Designing a minibinder for a winged helix-turn-helix transcriptional regulator from an Anaerolineae bacterium

Target sequence: MEDLSHSDAERQADIFSVLSNPKRILILRALAEGELSVGDVAQMVDISMQNASHHLRLMKDKGILIRHRKGQSIFYQIAAPEIVAGILEMDPDPAELKDE

Starting binder sequence: SAEERAFRRAAKGFGEYNAKKAKGDPELLKEYRKEMKEEGKKAAKKKKNPEKFEKIFDEGFDEMFKKYSQ

The two are predicted to dock like this:
Amino acid sequence: MEDLSHSDAERQADIFSVLSNPKRILILRALAEGELSVGDVAQMVDISMQNASHHLRLMKDKGILIRHRKGQSIFYQIAAPEIVAGILEMDPDPAELKDE
Amino acid sequence: SAEERAFRRAAKGFGEYNAKKAKGDPELLKEYRKEMKEEGKKAAKKKKNPEKFEKIFDEGFDEMFKKYSQ
């Protein structure tokens, strides 16, 4: 029998802490259409490669993303789409959050 | 601020998710709300203004939790 109360709440807390950040919400939206390389994310979110790599690694470590290699490049994609769907669809455009 | 808006957006998303997950079961609704309020408080404690961020969590979570619990 699956224990949904404490295990799921702890997983949600990890995801919440990661996604209560403006840049990581933008990264998540960029990945909504499919996998992207670190360079693609950096370009789409307008942050440095180093900054993008840091965010993507953190999101992967918390189970939000998975990482895999295709040839010489590292790609990231959303690993838990059902839990983040409400965040992505709730407000029209989180890109307006980046300059506060 | 952008940080406040991101915190609120995340709280709203989890309010919706948890309300839908309960599928109208009053026991699950009560349990999920309690658990997520505790996690929201923990997250708020990491902020410079914990009381403000706890209020942001409570407002955002409950707004969507109530909307999708009915």

All structures and binding changes here are computational predictions, and none has been confirmed by measurement.

Round 1. Tyr17, in the binder's first helix, rests against target Gln12 and Ile83. Is there any binding penalty from Tyr17 to Asp? Result: Yes, a large predicted penalty, so the starting design remains the incumbent. The variant cannot be placed reliably on the target. A short, charged side chain is probably a poor substitute for a ring covering Ile83.

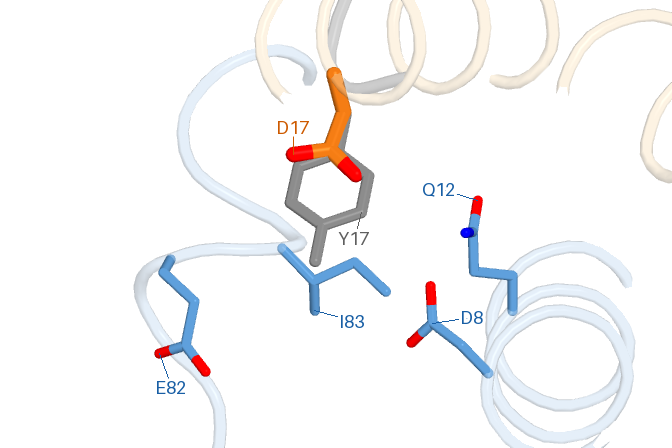
Tyr17 to Asp, overlaid on the earlier pose, with the old side chain gray, the new one orange and target Asp8, Gln12, Glu82 and Ile83 blue. These views use one predicted model apiece and draw its polar contacts as dashes; the description keeps to bonds found in a majority of the models.

Round 2. In the same helix, binder Arg9 touches target Ile25 and Ile87 and hydrogen-bonds to the backbone of Ile87 and Asp91, close to the like-charged Arg29. Binder Glu16 grazes target Gly86. Should we expect Arg9 to Lys with Glu16 to Ile to leave binding intact, or change it? Result: Change it, much for the better in the prediction, and both mutations carry forward. Lys9 loses the Ile87 hydrogen bond but adds contact with target Met90 and a salt bridge to Glu96, while Ile16 settles against Gly86. Either could explain the gain.

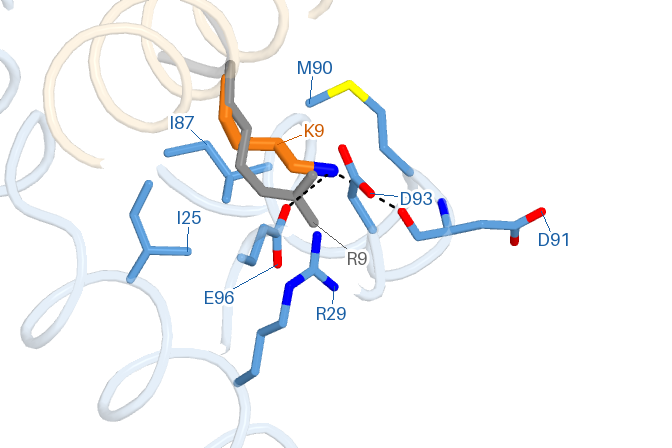
Arg9 to Lys, with target Ile25, Arg29, Ile87, Met90, Asp91 and Glu96.

Round 3. Ser1, at the binder's tip, brushes target Glu100, and Glu39, in its second helix, lies against target Ala13. Does the variant with Ser1 to Arg and Glu39 to Tyr bind less well than the incumbent? Result: Yes, far less well by prediction. Arg1 finds no lasting partner, and Tyr39 meets target Ala9 instead of Ala13. The ring may be too bulky here, though neither mutation is tested alone.

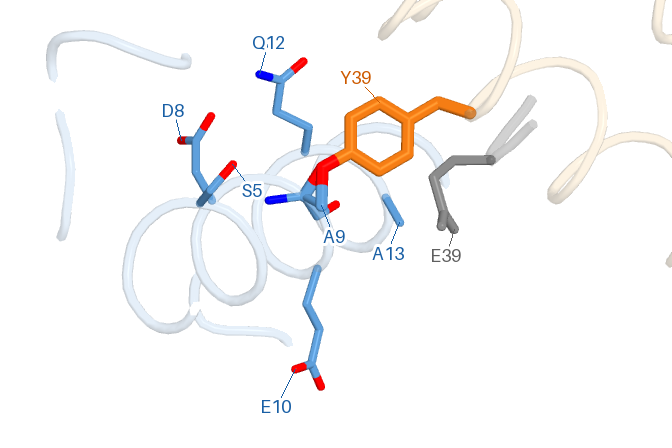
Glu39 to Tyr, with target Ala9, Gln12 and Ala13.

Round 4. Binder Arg5, in the first helix, hydrogen-bonds to the backbone of target Ala95 and Lys98 and pairs with Glu100. Binder Ala11 only skims target Phe16. Is there any penalty from Arg5 to Ala with Ala11 to Glu? Result: Yes, the computed penalty is large. Ala5 merely touches target Glu96, and Glu11 still skims Phe16. Elsewhere, contacts shift, with binder Lys9 trading target Ile87 for Leu97. Losing the arginine's hold on the target's acidic tail is a plausible cause, but Glu11 may contribute.

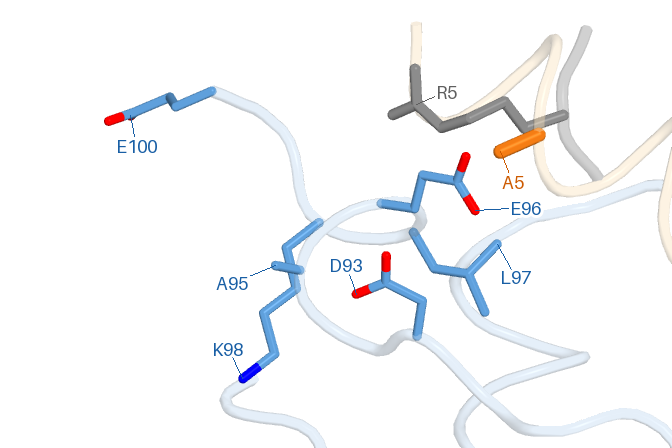
Arg5 to Ala, with target Ala95, Glu96, Lys98 and Glu100.

Round 5. Binder Ala6, also in the first helix, nestles against target Ser20, Asn21 and Pro22. Should Ala6 to Asp leave binding intact, or change it? Result: Change it, with a sharp predicted decline. No dependable bound arrangement emerges. This close approach to the target's loop probably leaves little room for a larger side chain, or for the water a carboxylate needs.

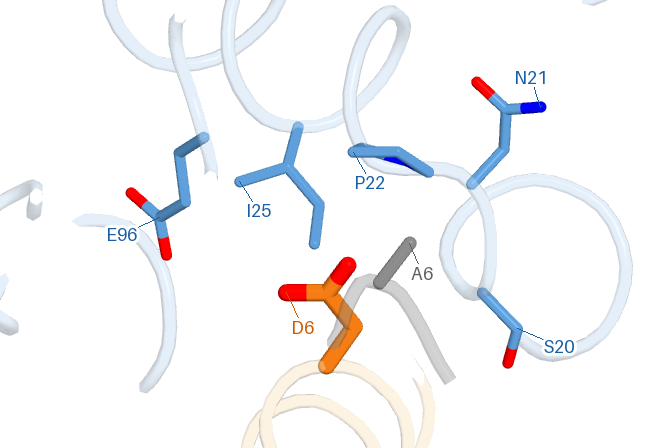
Ala6 to Asp, with target Ser20, Asn21 and Pro22.

Round 6. Binder Phe14, midway along the first helix, lies among target Gln12, Ile15, Phe16 and Ile83. Does the Phe14 to Met variant bind less well than the incumbent? Result: No, it is predicted to bind about as well, and the incumbent stays. Met14 retains only the Phe16 contact, while binder Ala10 gains one with target Leu19. Flexible, nonpolar methionine may let the surfaces settle enough to compensate.

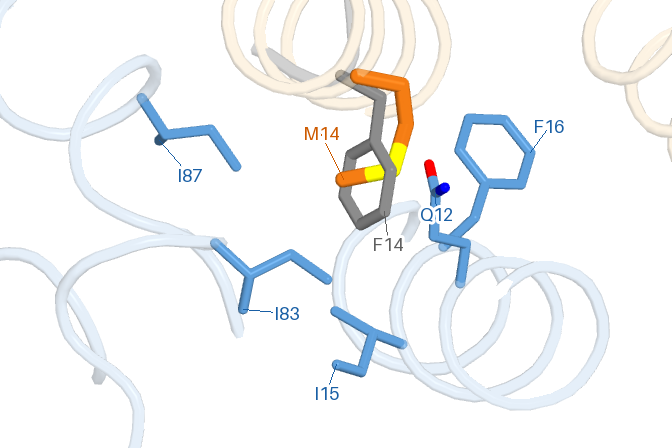
Phe14 to Met, with target Gln12, Ile15, Phe16 and Ile83.

Round 7. Binder Ala11 sits at the edge of target Phe16, and Phe14 occupies the neighboring patch. Is there any penalty from Ala11 to Phe with Phe14 to Leu? Result: Yes, a heavy one in the model. The binder's position becomes uncertain. A new ring at 11 could crowd the interface, or branched leucine could fit poorly at 14; the pair cannot tell us which.

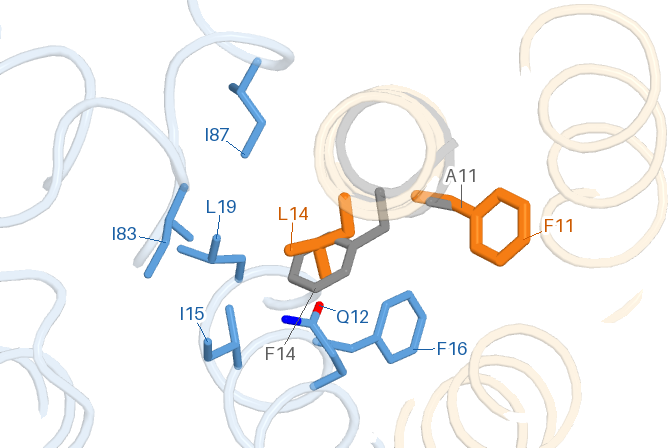
Phe14 to Leu and Ala11 to Phe, with target Gln12, Ile15, Phe16 and Ile83.

Round 8. Binder Phe14 contacts the patch around target Phe16, and binder Glu39 contacts target Ala13. Should we expect Phe14 to Ile with Glu39 to Asp to preserve binding, or change it? Result: Change it, much for the worse by prediction. There is no trustworthy complex to inspect. Isoleucine branches near the backbone and may fit badly, while aspartate keeps a charge but shortens its reach, so either could be responsible.

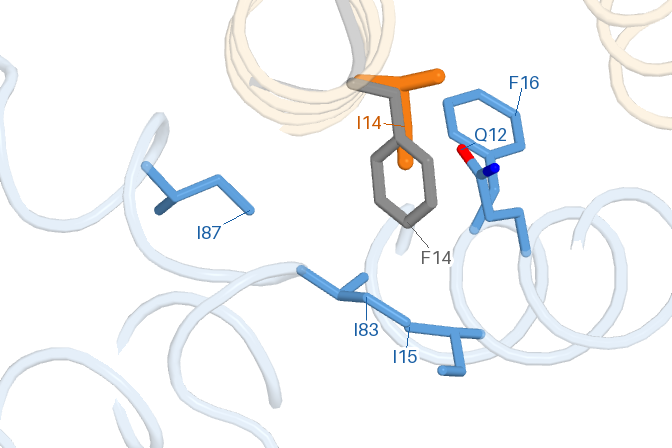
Phe14 to Ile, with target Gln12, Ile15, Phe16, Ile83 and Ile87.

Round 9. Binder Arg5 holds the target's tail, and Ala6 sits against target Ser20, Asn21 and Pro22. Does the variant with Arg5 to Leu and Ala6 to Leu bind less well than the incumbent? Result: Yes, predicted binding is far weaker. The model finds no convincing placement. Leucine cannot make arginine's polar bonds and may overfill the space at 6, but these effects are not separated.

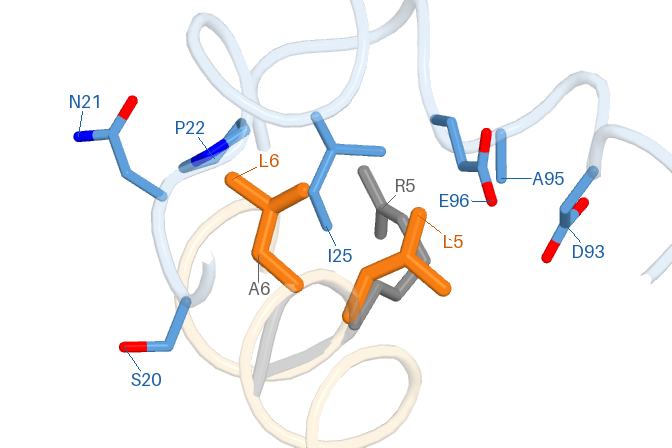
Arg5 to Leu and Ala6 to Leu, overlaid on the earlier pose, with target Ser20, Asn21, Pro22, Ala95 and Glu96.

Round 10. Binder Phe14 presents its ring to target Gln12, Ile15, Phe16 and Ile83. Is there any penalty from Phe14 to Tyr, which adds a hydroxyl? Result: Yes, a large computed penalty. The binding geometry is no longer well defined. Since methionine is tolerated, the site seems to need a nonpolar fit more than a ring, and the hydroxyl may clash or be buried without a partner.

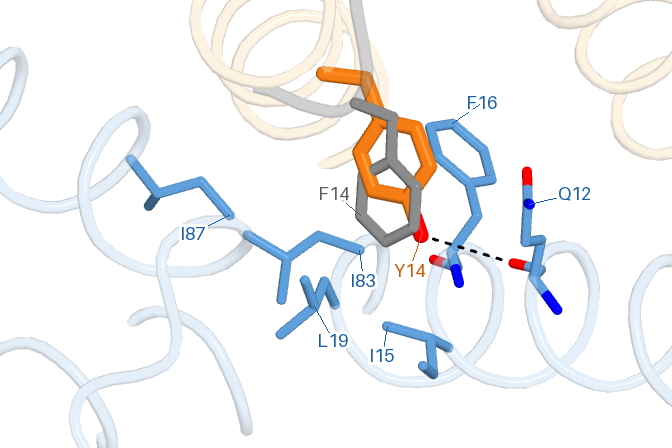
Phe14 to Tyr, with target Ile15, Phe16, Leu19, Ile83 and Ile87.

Round 11. Binder Lys21, late in the first helix, forms a salt bridge with target Asp8. Should Lys21 to Glu leave binding intact, or change it? Result: Change it, with a steep predicted loss. The variant has no reliable docking position. Reversing the charge probably turns attraction to Asp8 into repulsion.

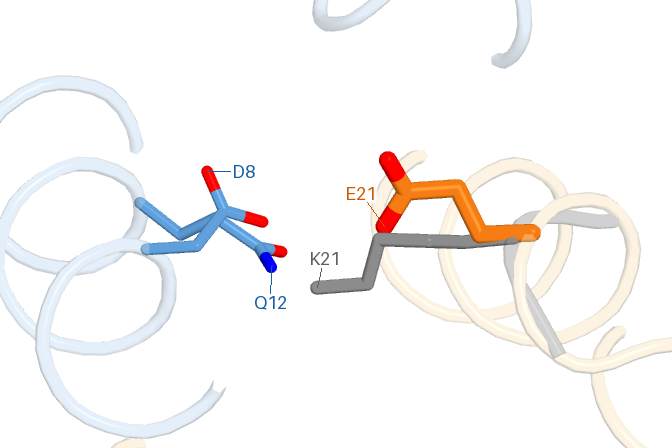
Lys21 to Glu, overlaid on the earlier pose, with target Asp8 and Gln12.

Round 12. Binder Glu39 lays a charged side chain against the methyl group of target Ala13. Does the Glu39 to Val variant bind less well than the incumbent? Result: No, it is predicted to bind far better, and it becomes the incumbent. Val39 touches the same Ala13, so a new partner does not explain the gain. A compact nonpolar group probably covers that spot without the cost of stripping water from a charge.

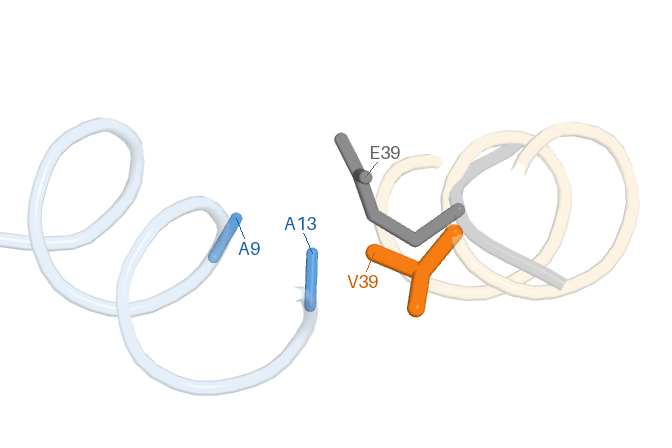
Glu39 to Val, with target Ala9 and Ala13.

Round 13. Binder Lys9 touches target Ile25 and Ile87 and pairs with Glu96, but lies near the positive Arg29. Is there any penalty from Lys9 to Ile? Result: None; the prediction shows a bonus, and Ile9 carries forward. It gives up Glu96 and Ile87, keeps Ile25, and meets target Met90, Pro92 and Leu97. Binder Tyr68 also gains a hydrogen bond to target Glu89. Nonpolar packing and relief from Arg29 seem to outweigh the lost salt bridge.

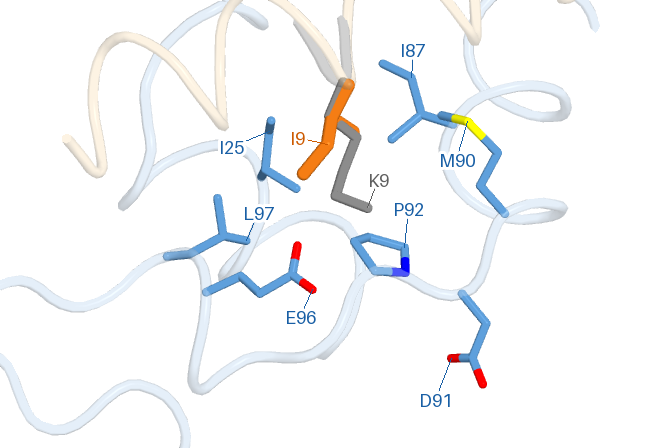
Lys9 to Ile, with target Ile25, Ile87, Met90, Pro92, Glu96 and Leu97.

Round 14. Binder Lys20, late in the first helix, makes a salt bridge with target Glu89. Should we expect Lys20 to Gln to leave binding intact, or change it? Result: Leave it about intact, by prediction, and the incumbent stays. Gln20 has no persistent target partner. Binder Glu31 gains a hydrogen bond to target Ser5, while Ile9 loses target Pro92. The bridge may be worth little, or these shifts may mask its loss.

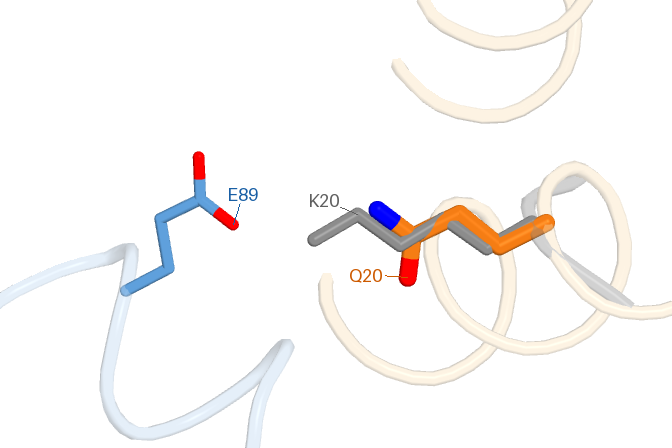
Lys20 to Gln, with target Glu89.

Round 15. Binder Phe7, in the first helix, covers target Phe16 and Ser20, and Phe14 also meets Phe16. Does the variant with Phe7 to Gly and Phe14 to Met bind less well than the incumbent? Result: Yes, far less well in the model. Gly7 hardly reaches its old partners, Met14 keeps target Gln12 and Phe16, and binder Arg5 loses its salt bridge to target Asp99. Met14 was tolerated in an earlier incumbent, so suspicion falls on glycine, which removes a ring and tends to weaken helices.

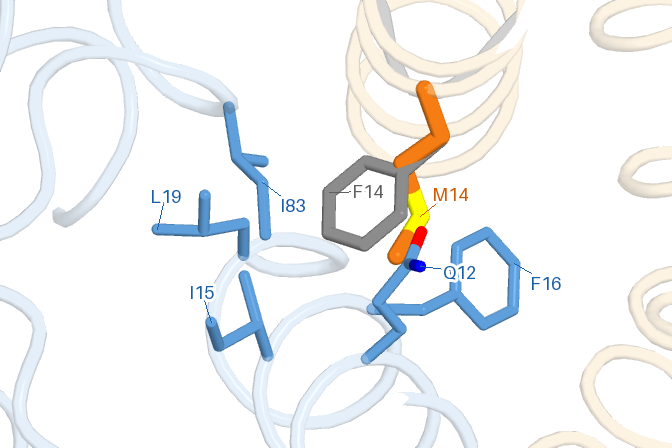
Phe14 to Met, with target Gln12, Ile15, Phe16, Leu19 and Ile83.

Round 16. Binder Phe7 spans target Phe16 and Ser20. Is there any penalty from Phe7 to Leu alone? Result: Yes, a predicted penalty. Leu7 keeps Phe16 but loses Ser20, and binder Phe53 comes into contact with target Phe16. The smaller side chain apparently replaces only part of what the ring supplies.

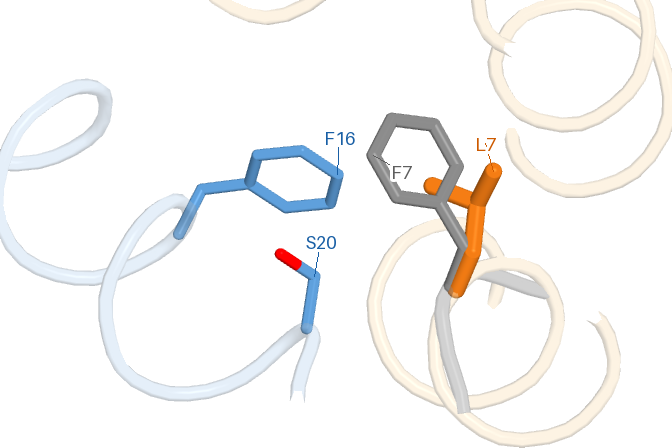
Phe7 to Leu, with target Phe16 and Ser20.

Round 17. Binder Ala6 now touches target Asn21 and Pro22, and Lys46, in the second helix, brushes target Ser17. Should Ala6 to Leu with Lys46 to Tyr leave binding intact, or change it? Result: Change it, with a large computed loss. Leu6 meets target Pro22 and Leu97, and Tyr46 makes no lasting contact. Binder Ala2 loses target Pro22, Leu97 and its backbone hydrogen bond to Asp99. Leucine may wedge the start of the helix away, though Tyr46 cannot be cleared.

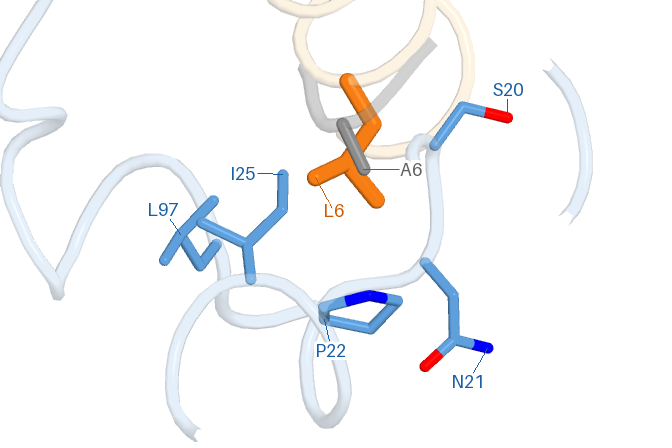
Ala6 to Leu, with target Ser20, Asn21, Pro22, Ile25 and Leu97.

The best design comes from round 13 and carries Arg9 to Ile, Glu16 to Ile and Glu39 to Val. It is predicted to bind far better than the start, with a confidently modelled interface.

Final binder sequence: SAEERAFRIAAKGFGIYNAKKAKGDPELLKEYRKEMKEVGKKAAKKKKNPEKFEKIFDEGFDEMFKKYSQ

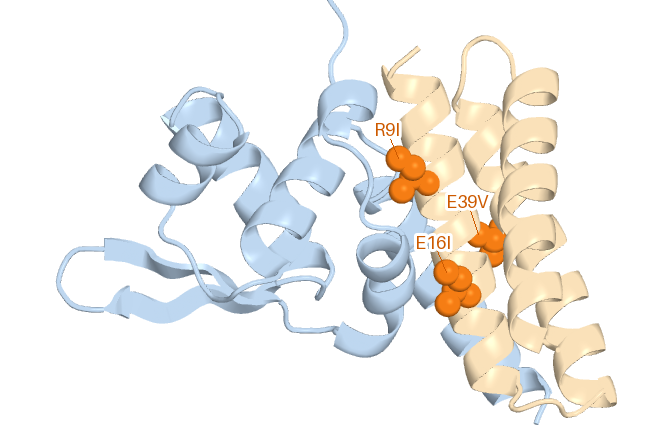
The final complex, with the target pale blue, the binder pale orange and side chains that differ from the start as orange spheres.

What does this target want? The predictions favor a largely nonpolar face on the binder's first helix, supported by the second. Binder Phe7 and Phe14 meet target Phe16, and Tyr17 covers target Ile83. Position 7 prefers its ring, while 14 accepts methionine. Nonpolar side chains do better than the charged ones tried at 9, facing target Ile25, Met90, Pro92 and Leu97, and valine is favored at 39, facing target Ala13. Ile16, against target Gly86, belongs to an improved pair but is never tested alone.

The predictions also favor a small residue at binder position 6 and a positive charge at 21, opposite target Asp8. Arg5, on the target's acidic tail, looks worth keeping, although it changes only in pairs, whereas Lys20 appears replaceable. They disfavor acids at 6, 17 and 21, tyrosine at 14 and leucine at 7. On the less certain evidence of paired mutations, they also argue against bulk at 6 or 39 and branched side chains at 14.